User: The target is the transcriptional antiterminator Rof from Oceanospirillales.

Target sequence: MPDADPFILDCDLHDYLEIACLFHYRVRLILTDQAPVEGVARTTLTESGSREWLRLDIGSEHRDIELHRLKQLEVLTPNARFREVRFR

Starting nanobody, numbered sequentially: QVQLQESGGGLVQAGGSLRLSCVASGRSLENSFDVWFRQAPGKERKFVAAIIGSWTEYAESVKGRFTISRDNAKNTVHLQMNSLKPEDTAVYYCHSRDRSTREKYWGKGTQVTVSS

Modelled complex:
Amino acid sequence: MPDADPFILDCDLHDYLEIACLFHYRVRLILTDQAPVEGVARTTLTESGSREWLRLDIGSEHRDIELHRLKQLEVLTPNARFREVRFR
Amino acid sequence: QVQLQESGGGLVQAGGSLRLSCVASGRSLENSFDVWFRQAPGKERKFVAAIIGSWTEYAESVKGRFTISRDNAKNTVHLQMNSLKPEDTAVYYCHSRDRSTREKYWGKGTQVTVSS
Repeated sequence: MPDADPFILDCDLHDYLEIACLFHYRVRLILTDQAPVEGVARTTLTESGSREWLRLDIGSEHRDIELHRLKQLEVLTPNARFREVRFR
Repeated sequence: QVQLQESGGGLVQAGGSLRLSCVASGRSLENSFDVWFRQAPGKERKFVAAIIGSWTEYAESVKGRFTISRDNAKNTVHLQMNSLKPEDTAVYYCHSRDRSTREKYWGKGTQVTVSS
């Protein structure tokens, strides 16, 4: 369950990704089969409606993380609307 | 087929008001994550306001001046823009994400021009 501000009670898990992207939160992603990744949430991307990705900015580069690999997102930006979301 | 249609843009003097509307067809906006973005010439598209259910949020530059709302009976998202400034001049885009299918939809945009 997300650890979120009670004013965001209507949000589902995917909504938190969109919020992170809207506010460019710095996040730490815990992945199923890779080391954790940190970066600034930029946007979500959908391929043909079946594969979904989160784009992170990491310094001057970006990395696209497929959502099915995402176990947890932790917000590192202070005073954010939520602190963490567990997907799996 | 899902379509979003913005309206309500135009030319207005600084200090004035406009009300933008985004009407959806082909799906209901009741279960959606809806966002207004704007893009000035030569600039990146920027967040203005968002609504999910009862949750609303605003860019700092428009807080207190703009209000986002949804009228489910008319399947429409609105952006009420008060105390307009020349820096609000942009094309305003309606964006909707279906929370069930996760598909994203964009409108074609409506021009807002604020003269000094």

All structures and effects on binding here are computed, not measured. Is binding lost with the nanobody replacements Trp55Ile/Arg102Ser?

Expert: Yes, predicted binding declines sharply. In the parent sequence, Trp55 in CDR2 rests against target Ile19, while Arg102 in CDR3 lies against target His14 and forms a salt bridge with Glu52. The variant cannot be placed reliably on the target, so its contacts are unknown.

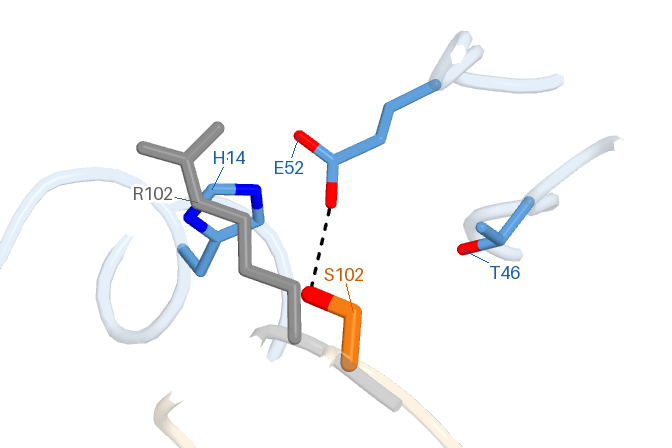
Arg102Ser near target His14 and Glu52, with the old side chain gray, the new one orange and target residues blue. Throughout, dashed lines are the polar contacts of just the one model drawn; the text counts only contacts that most of the models share.

User: Does Trp55Met/Arg99Lys favour or disfavour binding?

Expert: It disfavours binding in the prediction. Met55 only grazes target Ile19. In CDR3, Arg99 pairs with target Asp12 and Asp15 and hydrogen-bonds to the Asp10 backbone; lysine keeps only the Asp15 pairing, while touching Cys11. Both the broad indole ring and arginine's forked tip may matter.

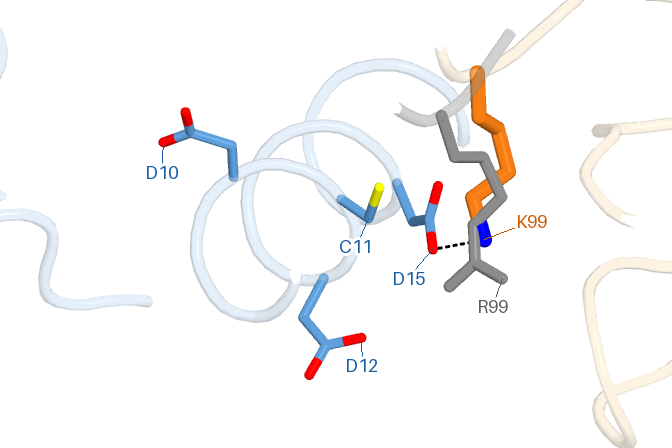
Arg99Lys beside target Asp10, Cys11, Asp12 and Asp15.

User: With Arg97Asp/Arg99Gly, is binding tightened or loosened?

Expert: Greatly loosened, by the look of the model, with no dependable binding arrangement. These CDR3 replacements remove Arg97's salt bridges to target Glu18 and Glu52, and Arg99's to target Asp12 and Asp15. An added carboxylate probably also suits this acidic surface poorly.

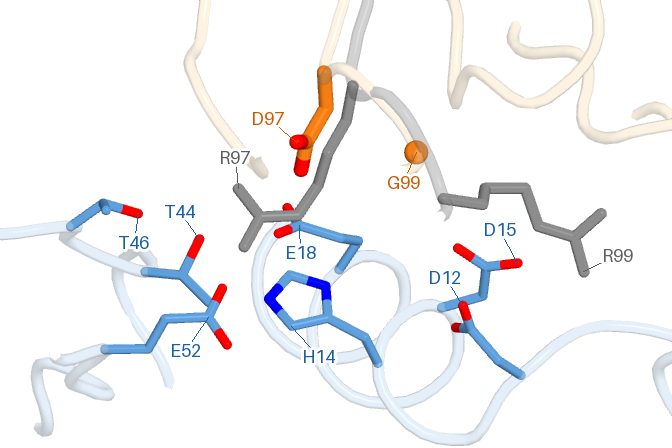
Arg97Asp/Arg99Gly with target Asp12, Asp15, Glu18 and Glu52.

User: Would Gly53Val/Arg99Asn be preferred over the parent sequence?

Expert: No, the parent is predicted to bind far better. Gly53 in CDR2 has no steady target contact, and the short, neutral Asn99 cannot reproduce arginine's salt bridges. That loss is a plausible cause, but the variant's placement is uncertain, and valine could also distort CDR2.

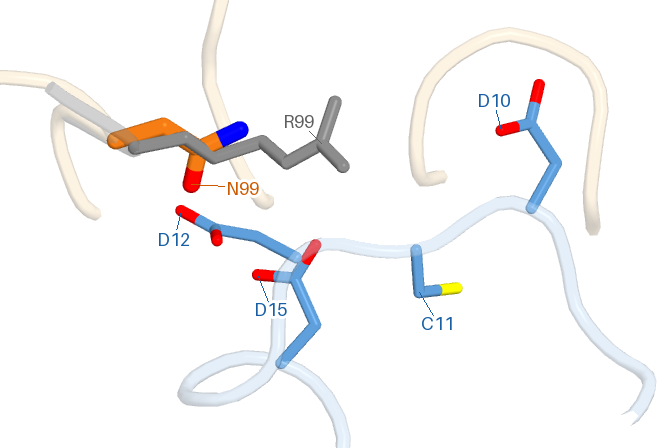
Arg99Asn near target Asp12 and Asp15.

User: Briefly: Glu103Asp/Lys104Ser and binding?

Expert: The pair is predicted to impair it. In CDR3, Lys104 hydrogen-bonds to both the backbone and side chain of target Thr44, and Glu103 brushes target Thr46. Neither replacement holds a steady contact, probably for lack of reach.

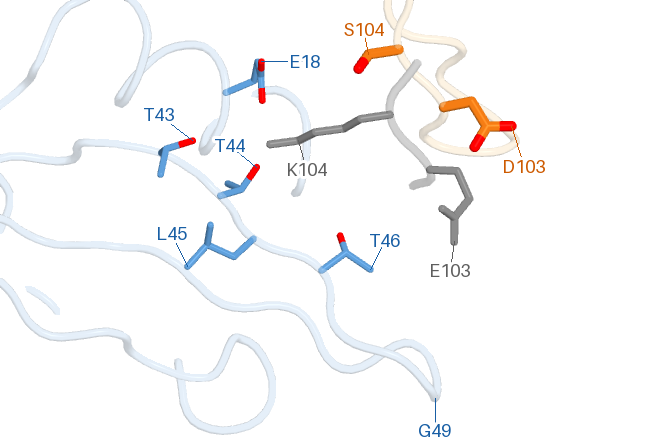
Glu103Asp/Lys104Ser near target Thr44 and Thr46.

User: Is binding lost with Tyr58Ser/Arg97Gln?

Expert: No, predicted binding improves, and this variant becomes the parent sequence. Position 58 in CDR2 has no steady contact before or after. Gln97 gives up the salt bridges to target Glu18 and Glu52 but stays against Glu18 with a hydrogen bond, while binder Arg102 gains a hydrogen bond to the target's Leu9 backbone. Glutamine may let CDR3 settle better, though either replacement could be responsible.

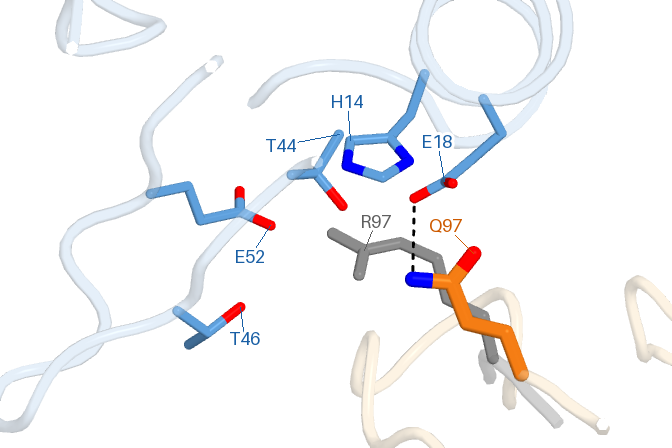
Arg97Gln beside target His14, Glu18 and Glu52.

User: Comment on whether Glu30Ser/Glu57Gly favours or disfavours binding.

Expert: It favours predicted binding, and both replacements are carried forward. Position 30 in CDR1 makes no lasting contact either way. In CDR2, Glu57 touches target Phe23 and forms a salt bridge with Arg81, which glycine hardly reaches. However, target Arg81 now meets binder Trp55, hydrogen-bonds to the Thr56 backbone and is no longer close to the like charge of binder Lys63. Binder Ile52 also gains contact with target Ile19. This rearrangement may outweigh the lost bridge.

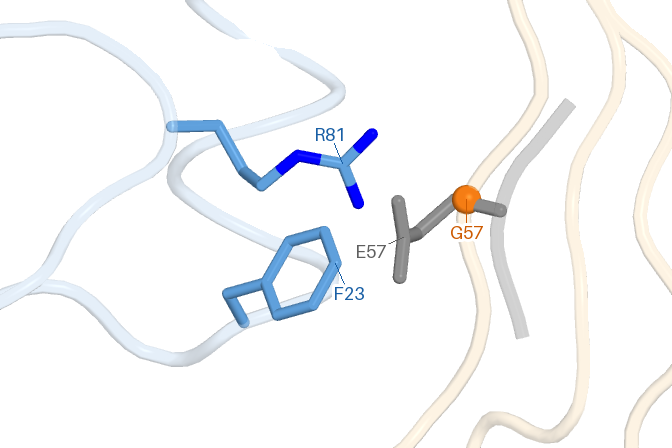
Glu57Gly with target Phe23 and Arg81.

User: Does Phe33Ile/Val35Ser tighten or loosen binding?

Expert: It loosens it markedly in the model. In CDR1, Phe33 spans Asp15, Glu18, Ile19 and Leu22 on the target's helix, and Val35 also meets that leucine. Ile33 retains only target Glu18, and Ser35 has no stable contact, suggesting that the helix needs broad hydrophobic cover.

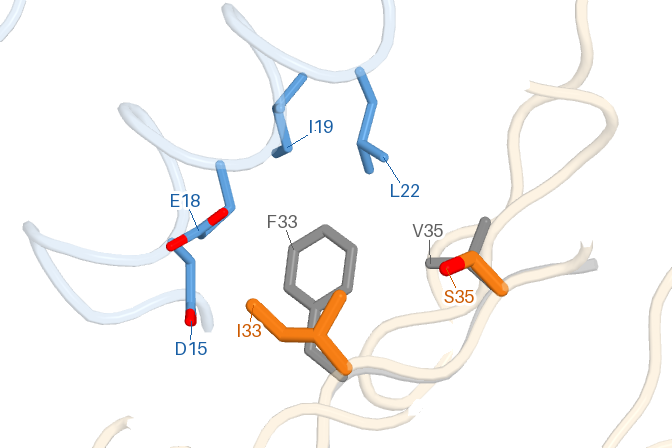
Phe33Ile/Val35Ser with target Asp15, Glu18, Ile19 and Leu22.

User: Would the Trp55Glu variant be preferred for engaging the target?

Expert: No, the parent sequence is expected to bind much better. Trp55 lies against target Ile19 and Arg81, and this replacement alone leaves no trustworthy complex. Glutamate could in principle pair with arginine, but the site seems to need a large nonpolar surface.

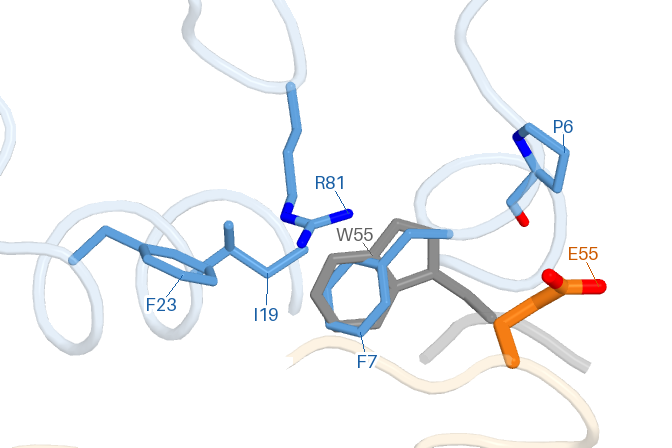
Trp55Glu near target Ile19, Phe23 and Arg81.

User: In brief, what does Ile52Lys do to binding?

Expert: It improves predicted binding and joins the parent sequence. Ile52 in CDR2 touches target Asp15 and Ile19; lysine gives up the latter but stays against Asp15 and adds a salt bridge to it. Its charge apparently suits the acidic neighbour. A bridge also appears between binder framework Glu44 and target Arg42.

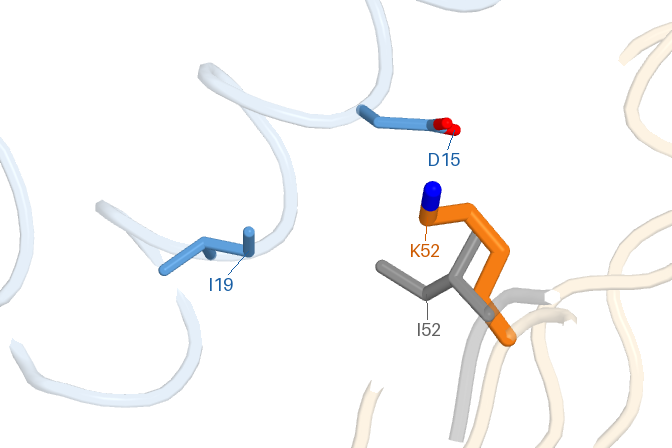
Ile52Lys beside target Asp15 and Ile19.

User: Is binding lost with Ser58Asn/Arg102Asn?

Expert: Yes, modelled binding falls steeply, and no reliable arrangement emerges. Ser58 only skims target Phe23 and Arg81, whereas Arg102 hydrogen-bonds to target His14 and the Leu9 backbone and pairs with Glu52. Losing arginine is the likelier cause, though it is not tested alone.

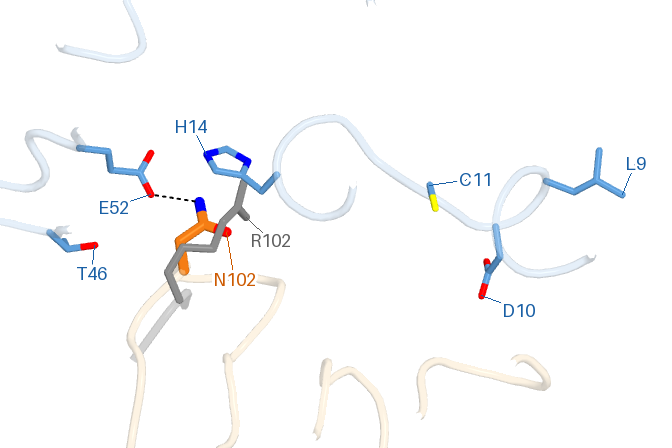
Arg102Asn with target Leu9, His14 and Glu52.

User: Is Arg99Lys/Arg102Tyr favourable or unfavourable for binding?

Expert: Strongly unfavourable, according to the prediction. Lys99 bridges to target Asp15 but not Asp12. Tyr102 still lies against target His14 and Glu52, without arginine's hydrogen bonds or salt bridge. Binder Trp55 also leaves target Ile19, and new contacts near the target's N-terminus do not appear to compensate.

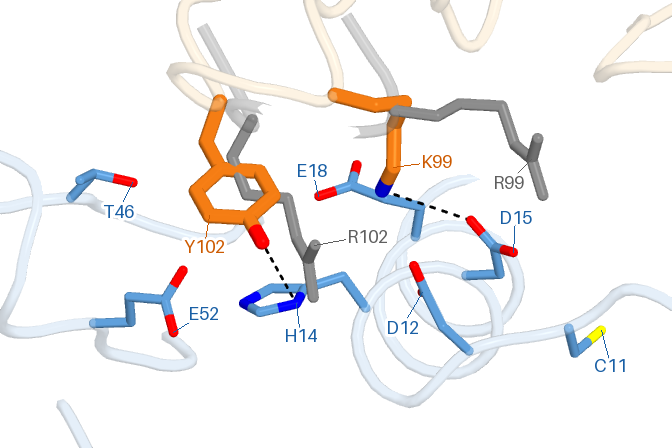
Arg99Lys/Arg102Tyr with target Asp12, His14, Asp15 and Glu52.

User: With Val35Tyr/Ser58Phe, is binding tightened or loosened?

Expert: Loosened, judging by the model. Tyr35 touches target Leu22 as valine does, but binder Phe33 and framework Phe37 lose their hold on that leucine, perhaps crowded out by the larger ring. Phe58 makes only glancing contact with target Phe23.

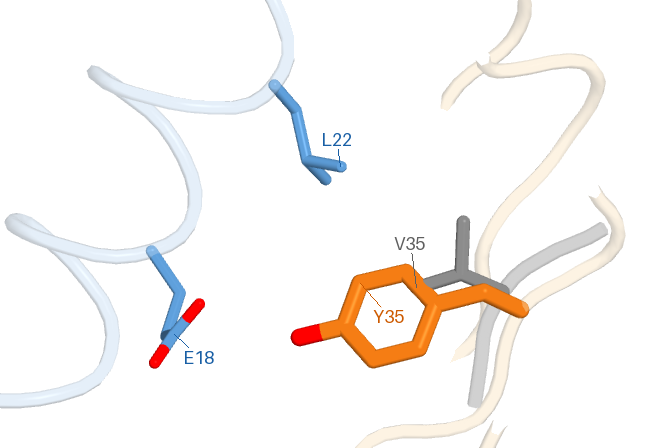
Val35Tyr near target Glu18 and Leu22.

User: Would Ser28Thr/Gln97Tyr be preferred over the parent sequence?

Expert: No, the parent's predicted binding is far better. Position 28 in CDR1 has no steady contact in either. Tyr97 stays against target Glu18 but hydrogen-bonds to His14 instead, while binder Arg102 loses its own bond to that histidine. The bulky ring may be competing with its neighbour.

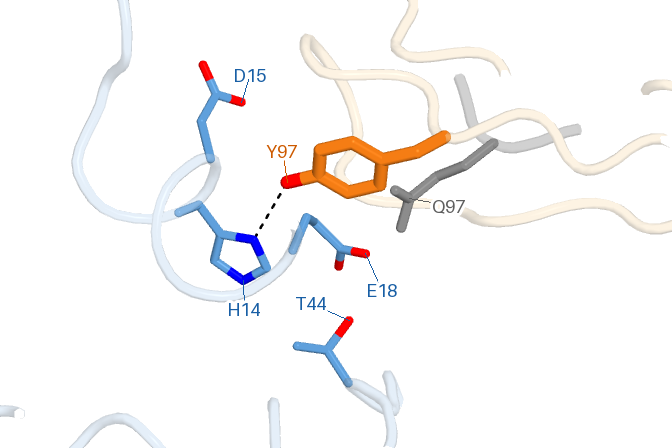
Gln97Tyr beside target His14 and Glu18.

User: Briefly: Ser58Arg/Arg99Tyr and binding?

Expert: Computed binding is severely impaired, with no convincing placement on the target. Tyr99 cannot form arginine's salt bridges to target Asp12 and Asp15, and a positive charge at the peripheral position 58 is seemingly no substitute.

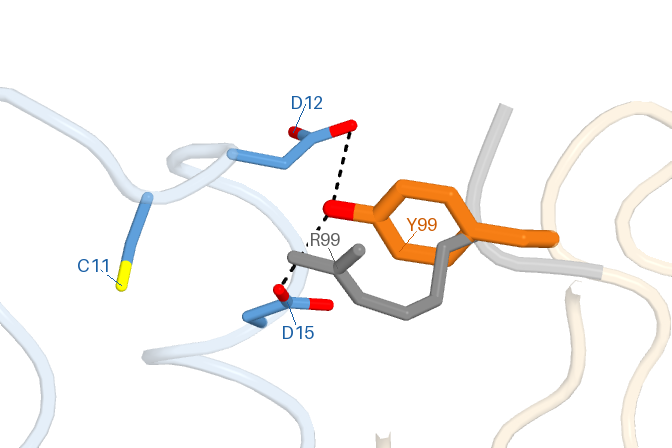
Arg99Tyr with target Cys11, Asp12 and Asp15.

User: Does binding decline with Gln97Arg/Thr101Tyr?

Expert: Yes, it is predicted to decline greatly. Arg97 regains a salt bridge to target Glu18, but the nanobody shifts, breaking the bridges from Arg99 to target Asp12 and Asp15 and from Glu44 to target Arg42. Position 101 in CDR3 has no steady contact before or after, so the contacts do not reveal which replacement causes the shift.

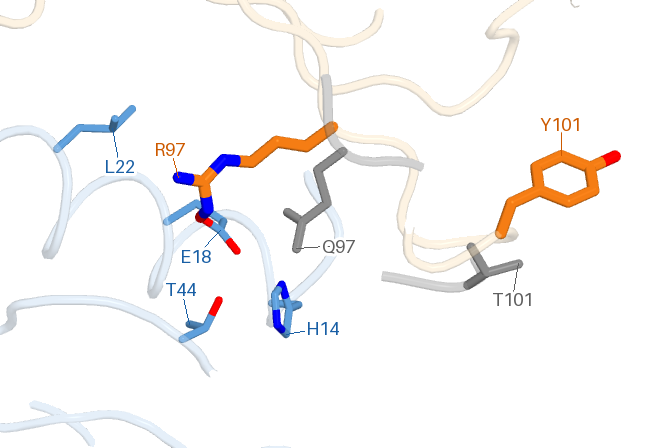
Gln97Arg/Thr101Tyr with target His14, Glu18, Leu22 and Thr44.

User: Which design is best overall?

Expert: The Glu30Ser/Ile52Lys/Glu57Gly/Tyr58Ser/Arg97Gln variant, which has a confidently modelled interface and is predicted to bind far better than the starting nanobody.

Its sequence: QVQLQESGGGLVQAGGSLRLSCVASGRSLSNSFDVWFRQAPGKERKFVAAIKGSWTGSAESVKGRFTISRDNAKNTVHLQMNSLKPEDTAVYYCHSQDRSTREKYWGKGTQVTVSS

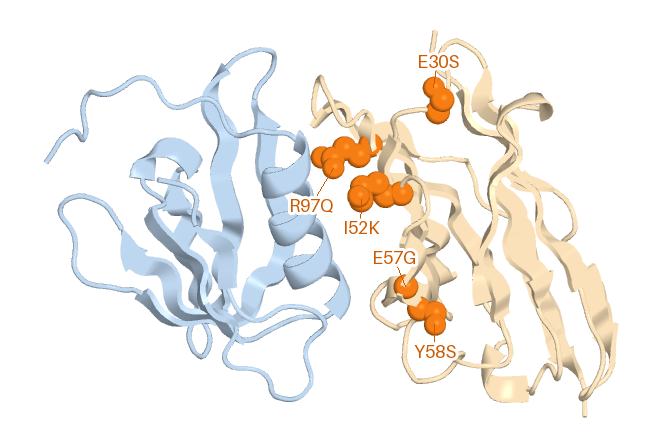
The whole final complex, with the target pale blue, the binder pale orange and side chains that differ from the start as orange spheres.

User: What does this target want from a binder?

Expert: The predictions favour long, positive side chains facing its acidic residues: Lys52 at target Asp15, Arg99 at target Asp12 and Asp15, and Arg102 at target Glu52 and nearby His14. More salt bridges are not always better, since the best design has neutral Gln97 against target Glu18 and a glycine at 57 near target Arg81. Further polar links join Lys104 to target Thr44, Glu44 to target Arg42, and the Thr56 backbone to target Arg81.

They also favour hydrophobic cover over target Ile19, Leu22 and Phe23, supplied by the binder's aromatic Phe33, Phe37, Phe47 and Trp55 and a compact Val35.

They argue against an acid at binder position 55, replacing Arg99 or Arg102, shortening Phe33 or Lys104, and putting a bulky ring at 35 or 97. Only the first of these warnings comes from a lone replacement; the others are inferred from pairs.